Changes to a nanobody against 6-carboxy-5,6,7,8-tetrahydropterin synthase

The target was bacterial 6-carboxy-5,6,7,8-tetrahydropterin synthase.

Target sequence: MFELIIDTDFAAAHNLRGYKGQCENLHGHNWKVQVVLKSEKLDNLGMVIDFREAKKLIGDVTKKFDHTYLNDMEHFKAENPTTENISRMIYRELTSAMPSGIKVEKVTTWESDRCGATYFE

Starting nanobody, numbered sequentially along the chain: QLQLVESGGGLVQPGGSLRLSCEASGFTLSNQFNYWYRQAPGKQRELVAFIFDPNLIIYADSVKGRFTISRDNAKNTVYLQMNSLRPEDTAIYYCVTQDLRTFGGSLYWGKGTPVTVSS

Here is the predicted structure of the unmutated complex.
């Protein structure tokens, strides 16, 4: 079993509806995203997937968040764009986008260097 | 060395206009989160407007249609055009930037420029 680790980021604004405190007010983060992929198989070059291809697939998902107000995204009209919910949405989008034989193991999103949330199934 | 200097505040009649300026030195405002906040006497500070590249712009409901935030990258300056001013717009207006190069996004506040809307 092999694991691949890919890091990326996006910058966005959000607020948490119904929260009593500063997070209810609009503010921004430079969110760091770590994706862990897993596979049992290597190709004829000994790779699970070319990192350039993996970065493109992951980037296609994260660009939907980048430079946006997250609360206006359809998904986040029904739930707050918390770090937990962001990780879950990215996980599910990537699971749908990955080639056959490659699974998303987990997605971790960091709102700061000290605070992150992981989603896995 | 990192400084934000607001200017353009003053006394104005209701219905009048002011243009606030925020000039940055020691860092570049583009690619950062840039805000205008205000604080009226006896009240908590509140967001007025937000701009992030390339064109994410958000206004408080109380100022939509009357205020416009913009940035001039050549002058490293953020503006707040305030039209149709009302007495409830009376406050100290603060320029704020959030440095995205710092993990956690450090906030830098200007000293504020007072705006008074009165007959």
């Amino acid at each position: 079993m092999f694991e691949l680790i890919i890091d990326t980021d996006f910058a966005a604004a959000h607020n948490l509806r119904g929260y009593k405190g500063q997070c209810e007010n609009l503010h921004g983060h430079n969110w760091k995203v770590q994706v862990v992929l897993k596979s049992e198989k290597l190709d004829n070059l000994g790779m699970v997937i070319d990192f350039r291809e993996a970065k493109k697939l992951i980037g296609d998902v994260t660009k939907k968040f980048d430079h946006t107000y997250l609360n206006d995204m359809e998904h986040f009209k029904a739930e707050n764009p918390t770090t937990e919910n962001i990780s879950r949405m990215i996980y599910r989008e990537l699971t749908s986008a990955m080639p056959s034989g490659i699974k998303v193991e987990k997605v971790t999103t960091w709102e700061s260097d000290r605070c992150g949330a992981t989603y896995f199934e | 060395q990192l400084q934000l200097v607001e200017s353009g505040g003053g006394l104005v009649q209701p219905g009048g206009s002011l243009r606030l300026s925020c000039e940055a030195s020691g860092f570049t405002l583009s690619n950062q989160f840039n805000y205008w906040y205000r604080q009226a006497p006896g009240k908590q500070r509140e967001l007025v407007a937000f701009i992030f590249d390339p064109n994410l712009i958000i206004y408080a409901d109380s100022v939509k249609g009357r205020f416009t935030i913009s940035r001039d990258n050549a002058k490293n300056t953020v503006y707040l055009q305030m039209n149709s001013l009302r007495p409830e717009d009376t406050a100290i207006y603060y320029c704020v930037t959030q440095d995205l190069r710092t993990f956690g996004g450090s906030l830098y506040w200007g000293k504020g420029t007072p705006v008074t809307v009165s007959s």

Every structure and every effect on binding described here was computed, not measured.

Round 1 made the change N55R in the binder's CDR2, and the predicted association with the target seemed to hold. N55 had made no steady contact, whereas the longer arginine lay against target H67 and hydrogen-bonded to it. Binder Y35 also picked up target H27. These additions brought no clear benefit, so the starting design remained the incumbent.

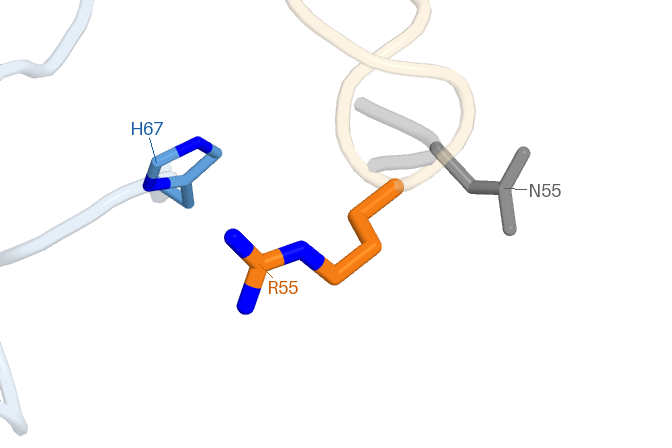
N55R beside target H67, with the old side chain in gray, the new one in orange and the target in blue. The close-ups each come from a single predicted structure, whose polar contacts are dashed; only those that persist from model to model count as bonds in the text.

Round 2 tried F52T+I58N+Q98S+G104L, and the binder was predicted to be looser than the incumbent. F52 had rested on target A11 and H67, and I58 on target L26 and Y69. Q98 had hydrogen-bonded to the backbone of target G28, while G104 had only grazed target S112. The variant could not be placed reliably. Trading two hydrophobic side chains for small polar ones was a plausible cost, though no change was isolated.

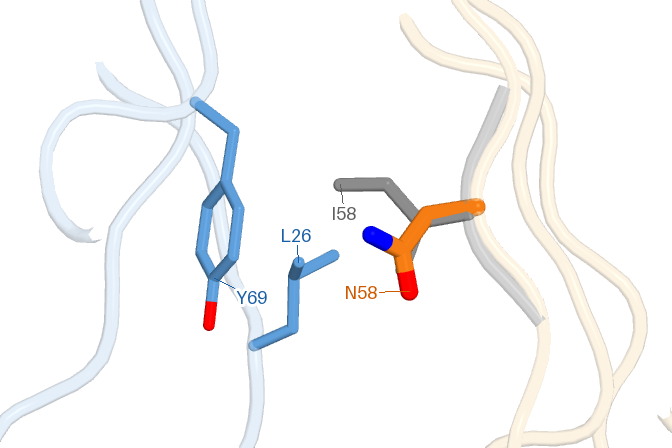
I58N with target L26 and Y69, the variant laid onto the earlier design's pose.

In round 3, Y35N+F52L+P54Y+L56Q was predicted to bind worse than the incumbent. It replaced the tyrosine that bonded to the backbone of target G28, the ring over target A11 and H67, and the leucine against target T68 and Y69. P54 had had no steady partner. No dependable pose emerged, so thinner packing across CDR1 and CDR2 was only a suspected cause.

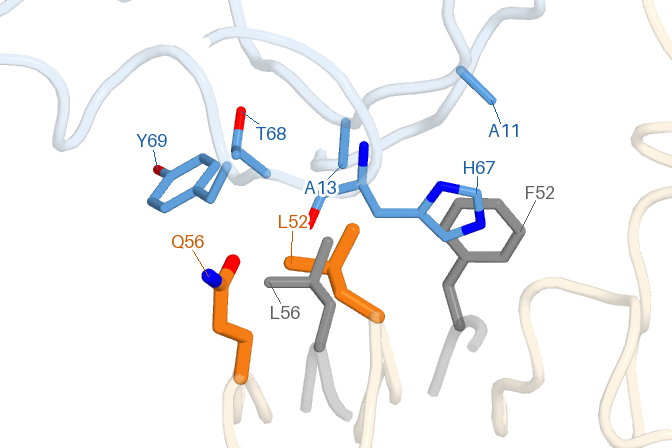
F52L and L56Q with target A11, A13, H67, T68 and Y69.

With S30E+P54E+Q98R+G105S in place for round 4, the modelled binder engaged the target less well than the incumbent did. Of the four original residues, only Q98 had held a steady contact, its hydrogen bond to target G28. A longer, charged arginine might have fitted that spot poorly, but the variant's placement was too uncertain to tell.

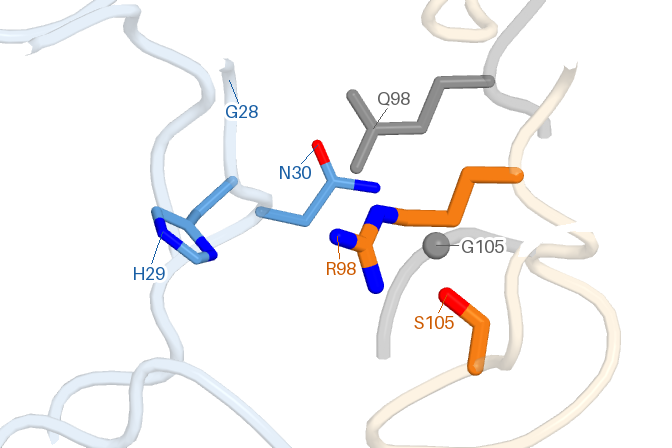
Q98R and G105S near target G28, H29 and N30.

Round 5 tested N55R+F103M+G104S+G105N, and its computed effect was to improve binding. R55 lay against target H67, which binder L56 now also reached. In CDR3, M103 covered the same target residues as the phenylalanine had: K32, W110, S112 and D113. S104 had no steady contact, and N105 brushed target H29, E111 and S112. Replacing two glycines may have made the loop less floppy, although no single change could be credited. All four were carried forward in the new incumbent.

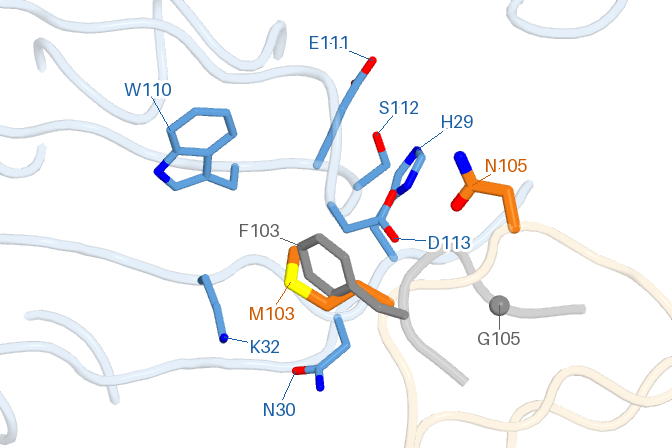
F103M and G105N with target H29, N30, K32 and W110 through D113.

With F50V+F52Y in round 6, the predicted association seemed to deteriorate. In CDR2, F50 had spanned target A13 and L26, but valine reached only L26. Y52 kept the old ring's partners, target A11 and H67. Binder F33 meanwhile left target A11 and H29 for A13. It may have shifted toward space vacated at position 50, though a cost from the new tyrosine hydroxyl could not be excluded.

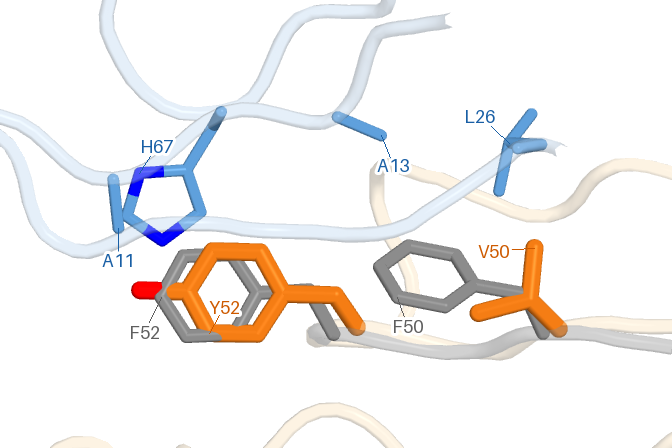
F50V and F52Y with target A11, A13, L26 and H67.

Round 7 tried F33L+Y35L+F52L+L56V, giving a binder expected to be looser than the incumbent. Position 33 moved from target A11, G28 and H29 to A13 and H27. L35, lacking a hydroxyl, lost the bond to target G28 and only skimmed L26. L52 kept target H67 but traded A11 for T68, and V56 hardly reached the leucine's former partners. Binder R55 and I58 lost contacts too. New packing by binder Q98 and L100 apparently could not make up for shrinking four interface side chains.

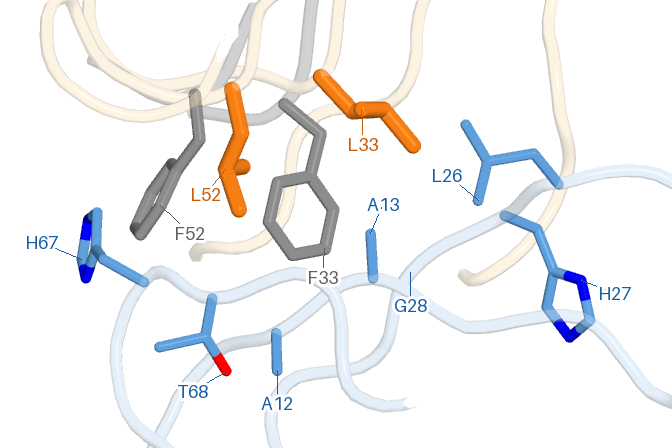
F33L and F52L with target A12, A13, L26, H27, G28, H67 and T68.

In round 8, the reversion M103F was predicted to bind about the same as the incumbent. The ring kept target K32 and D113 and exchanged W110 and S112 for D9, N30 and W31. Its backbone bonded to that of target D113, and binder N105 bonded to the backbone of target N30. The tie suggested that methionine had not been essential to the gain in round 5. M103 was retained.

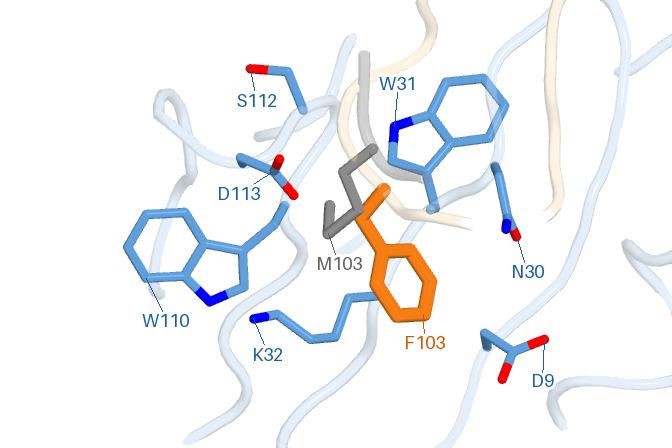
M103F among target D9, N30, W31, K32, W110, S112 and D113.

With Q98F+N105D in CDR3 for round 9, the target was engaged worse in the prediction than by the incumbent. In that incumbent, Q98 only grazed target G28, and N105 was in light contact with target H29, E111 and S112. The variant had no trustworthy pose. A bulky ring beside the target backbone or an acid near target E111 could have been responsible, and this round could not separate them.

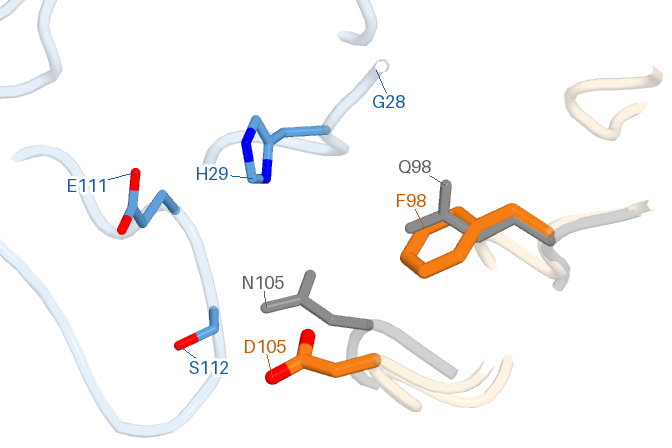
Q98F and N105D with target G28, H29, E111 and S112, the variant laid onto the earlier design's pose.

Round 10 tested F33R+F52L+D53N+I58V, and its computed effect was to reduce binding sharply. F33 had covered target A11, G28 and H29, with F52 sharing A11 and reaching H67. D53 had hydrogen-bonded to target H67, and I58 had leaned on target L26 and Y69. The new contacts could not be established. Burying a charge where a flat, nonpolar ring had sat was a reasonable suspect, but three other changes came with it.

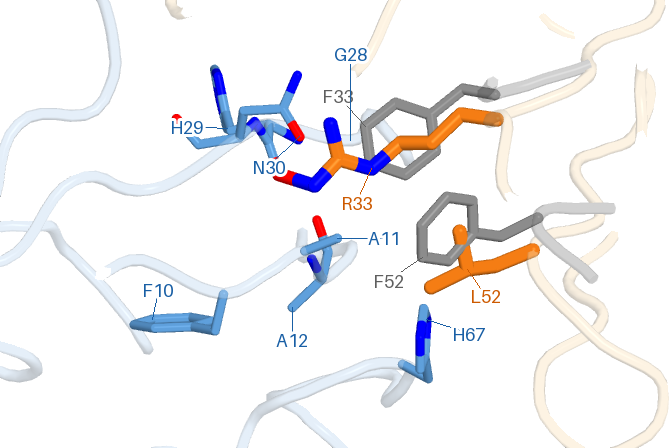
F33R and F52L with target F10 through A12, G28 through N30, and H67.

With L56M alone in round 11, the modelled association seemed to weaken. The CDR2 leucine had touched target H67, T68 and Y69. Methionine kept the first two and added target A12 and A13, but let go of Y69. Hydrophobic character alone was evidently not enough here, and the branched shape of leucine against that tyrosine may have mattered.

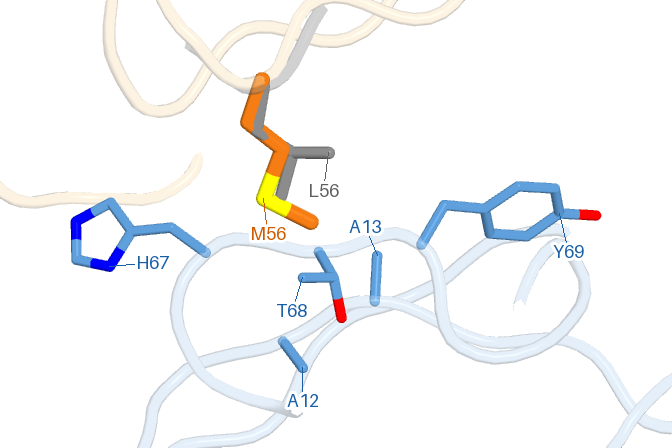
L56M with target A12, A13, H67, T68 and Y69.

Round 12 tried L29V+P54E+M103L+N105D, and the binder was predicted to be on par with the incumbent, which stayed. Positions 29 and 54 made no steady contact before or after. L103 left the methionine's patch for target R114, D105 brushed target H29 and S112, and binder L56 gained target A12. Since aspartate was tolerated at 105 here, Q98F became the likelier cause of the loss in round 9.

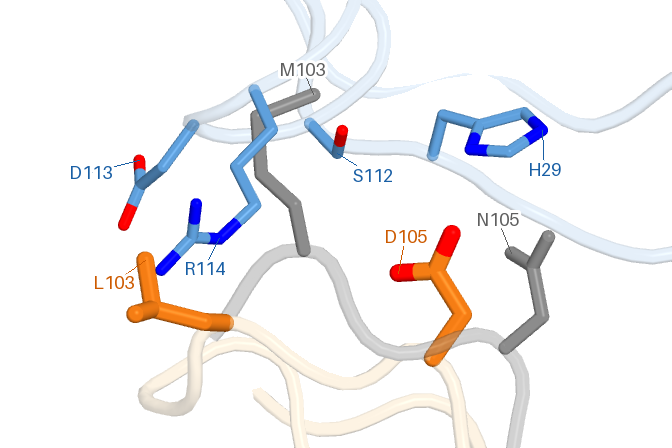
M103L and N105D with target H29, S112, D113 and R114, the old binder laid onto the new pose.

In round 13, D53S+M103L was expected to bind much like the incumbent and was not adopted. Serine preserved both the hydrogen bond and the packing with target H67, suggesting that a small polar group could serve at 53 without a charge. L103 kept only target D113. Elsewhere, binder L56 gained target A12 and binder L100 gained target N30, while binder F33 lost target A11.

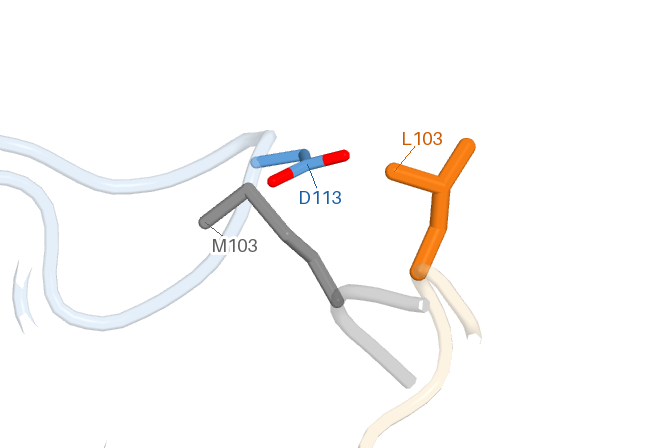
M103L beside target D113, the old binder laid onto the new pose.

With I58L+M103D in place for round 14, the modelled binder engaged the target about as well as the incumbent did. L58 held the same partners as isoleucine, target L26 and Y69. D103 gave up most of the methionine's packing and sat against target D113, a like charge. That even this was tolerated suggested that the side chain at 103 carried little of the interface. Neither change was kept.

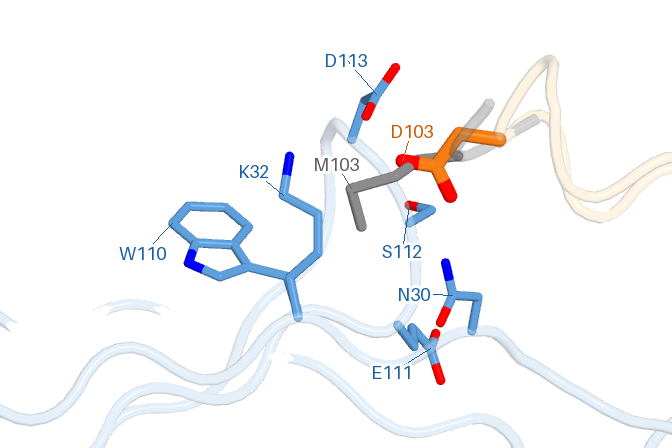
M103D with target N30, K32 and W110 through D113.

Round 15 tested P54E+S106E, and its computed effect was to improve binding over the incumbent. Neither position, 54 in CDR2 or 106 in CDR3, had a steady target contact before or after, so the contacts did not explain the result. Altered loop shape or longer-range electrostatics were possibilities. P54E had also appeared in a losing variant and a level one, and the credit could go only to the pair. Both glutamates were carried forward.

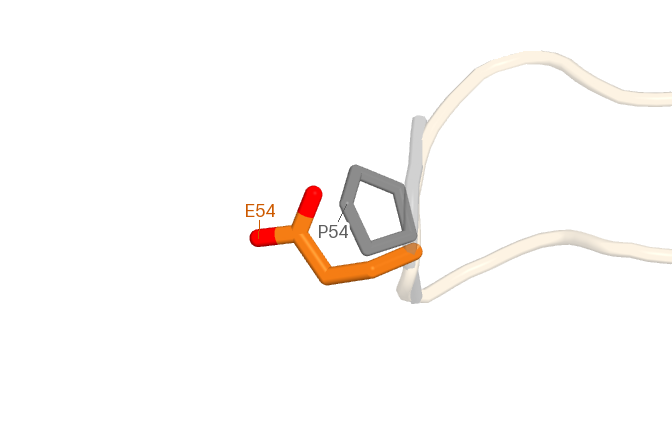
P54E, with no target residue close enough to be drawn.

With F33R+F52V+R55Q+N105L in round 16, the predicted association seemed to deteriorate severely. Both rings that met target A11 were removed. So were two side chains that formed hydrogen bonds in the incumbent, R55 to target H67 and N105 to the backbone of target E111. No reliable complex was obtained. As in round 10, a large loss accompanied arginine at 33 together with a smaller residue at 52, which pointed to that aromatic pair without separating its members.

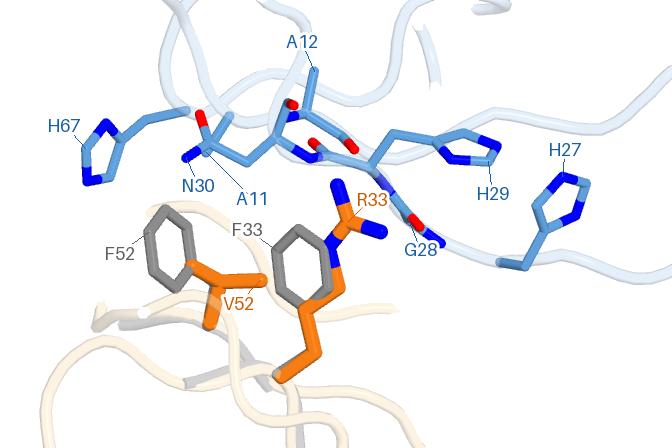
F33R and F52V with target A11, A12, H27 through N30, and H67, the variant laid onto the earlier design's pose.

In round 17, L100A was predicted to bind far better than the incumbent. The CDR3 leucine had made only glancing contact with target A11 and N30, whereas alanine formed a hydrogen bond to N30 through its own backbone. Binder L56 gained target A13, and a backbone-to-backbone bond between binder M103 and target D113 was lost. Removing a bulky side chain probably let the loop settle against the target strand. The change was kept.

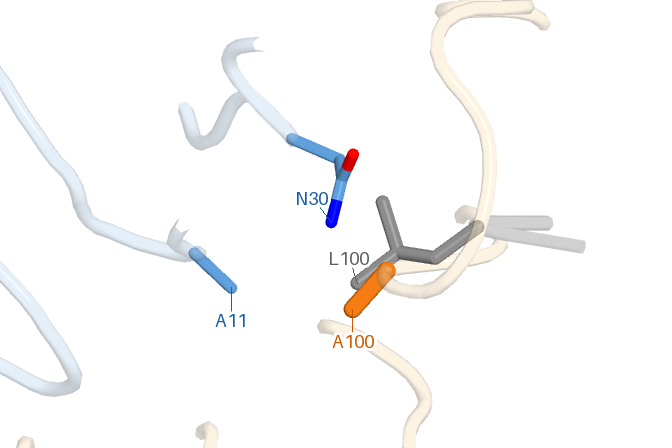
L100A with target A11 and N30.

The best design overall carried P54E+N55R+L100A+F103M+G104S+G105N+S106E. It was predicted to bind far better than the starting nanobody, with a confidently modelled interface.

Final sequence: QLQLVESGGGLVQPGGSLRLSCEASGFTLSNQFNYWYRQAPGKQRELVAFIFDERLIIYADSVKGRFTISRDNAKNTVYLQMNSLRPEDTAIYYCVTQDARTMSNELYWGKGTPVTVSS

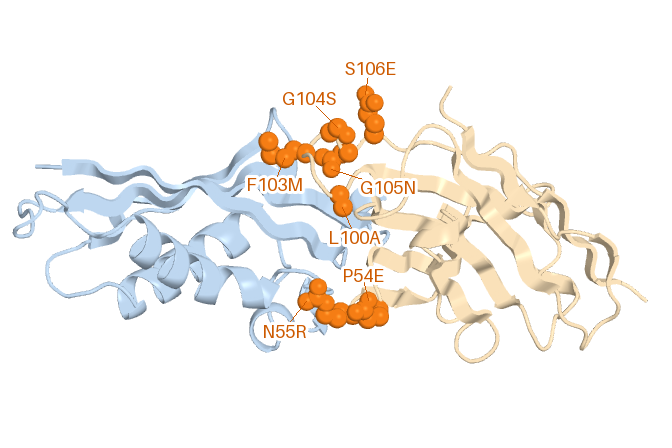
The whole final complex, with the target in pale blue, the binder in pale orange and the side chains that differ from the start as orange spheres.

Against this target, the predictions favored an aromatic core in the binder: F33 over target A11, G28 and H29, Y35 bonded to the backbone of target G28, F50 across target A13 and L26, and F52 on target A11 and H67. Alanine and glycine offer little side chain to grip, which may be why broad rings suited this surface. Around the core, branched hydrophobic residues were favored, with binder L47 on target L26, leucine at 56 against target H67 through Y69, and isoleucine or leucine at 58.

The favored polar contacts were from binder D53 (or serine) and R55 to target H67, from Q98 to the backbone of target G28, and from N105 to target H29 and the E111 backbone. The clearest single preference was for alanine over leucine at 100, where the binder's backbone could then bond to target N30. Position 103 accepted aromatic, aliphatic and acidic side chains. Replacing the glycines at 104 and 105, and adding glutamates at 54 and 106, had support only as parts of combinations.

The predictions argued against methionine at 56 and against combinations that shrank the core rings or replaced Q98. They argued most strongly against those that put arginine at 33 while removing the ring at 52.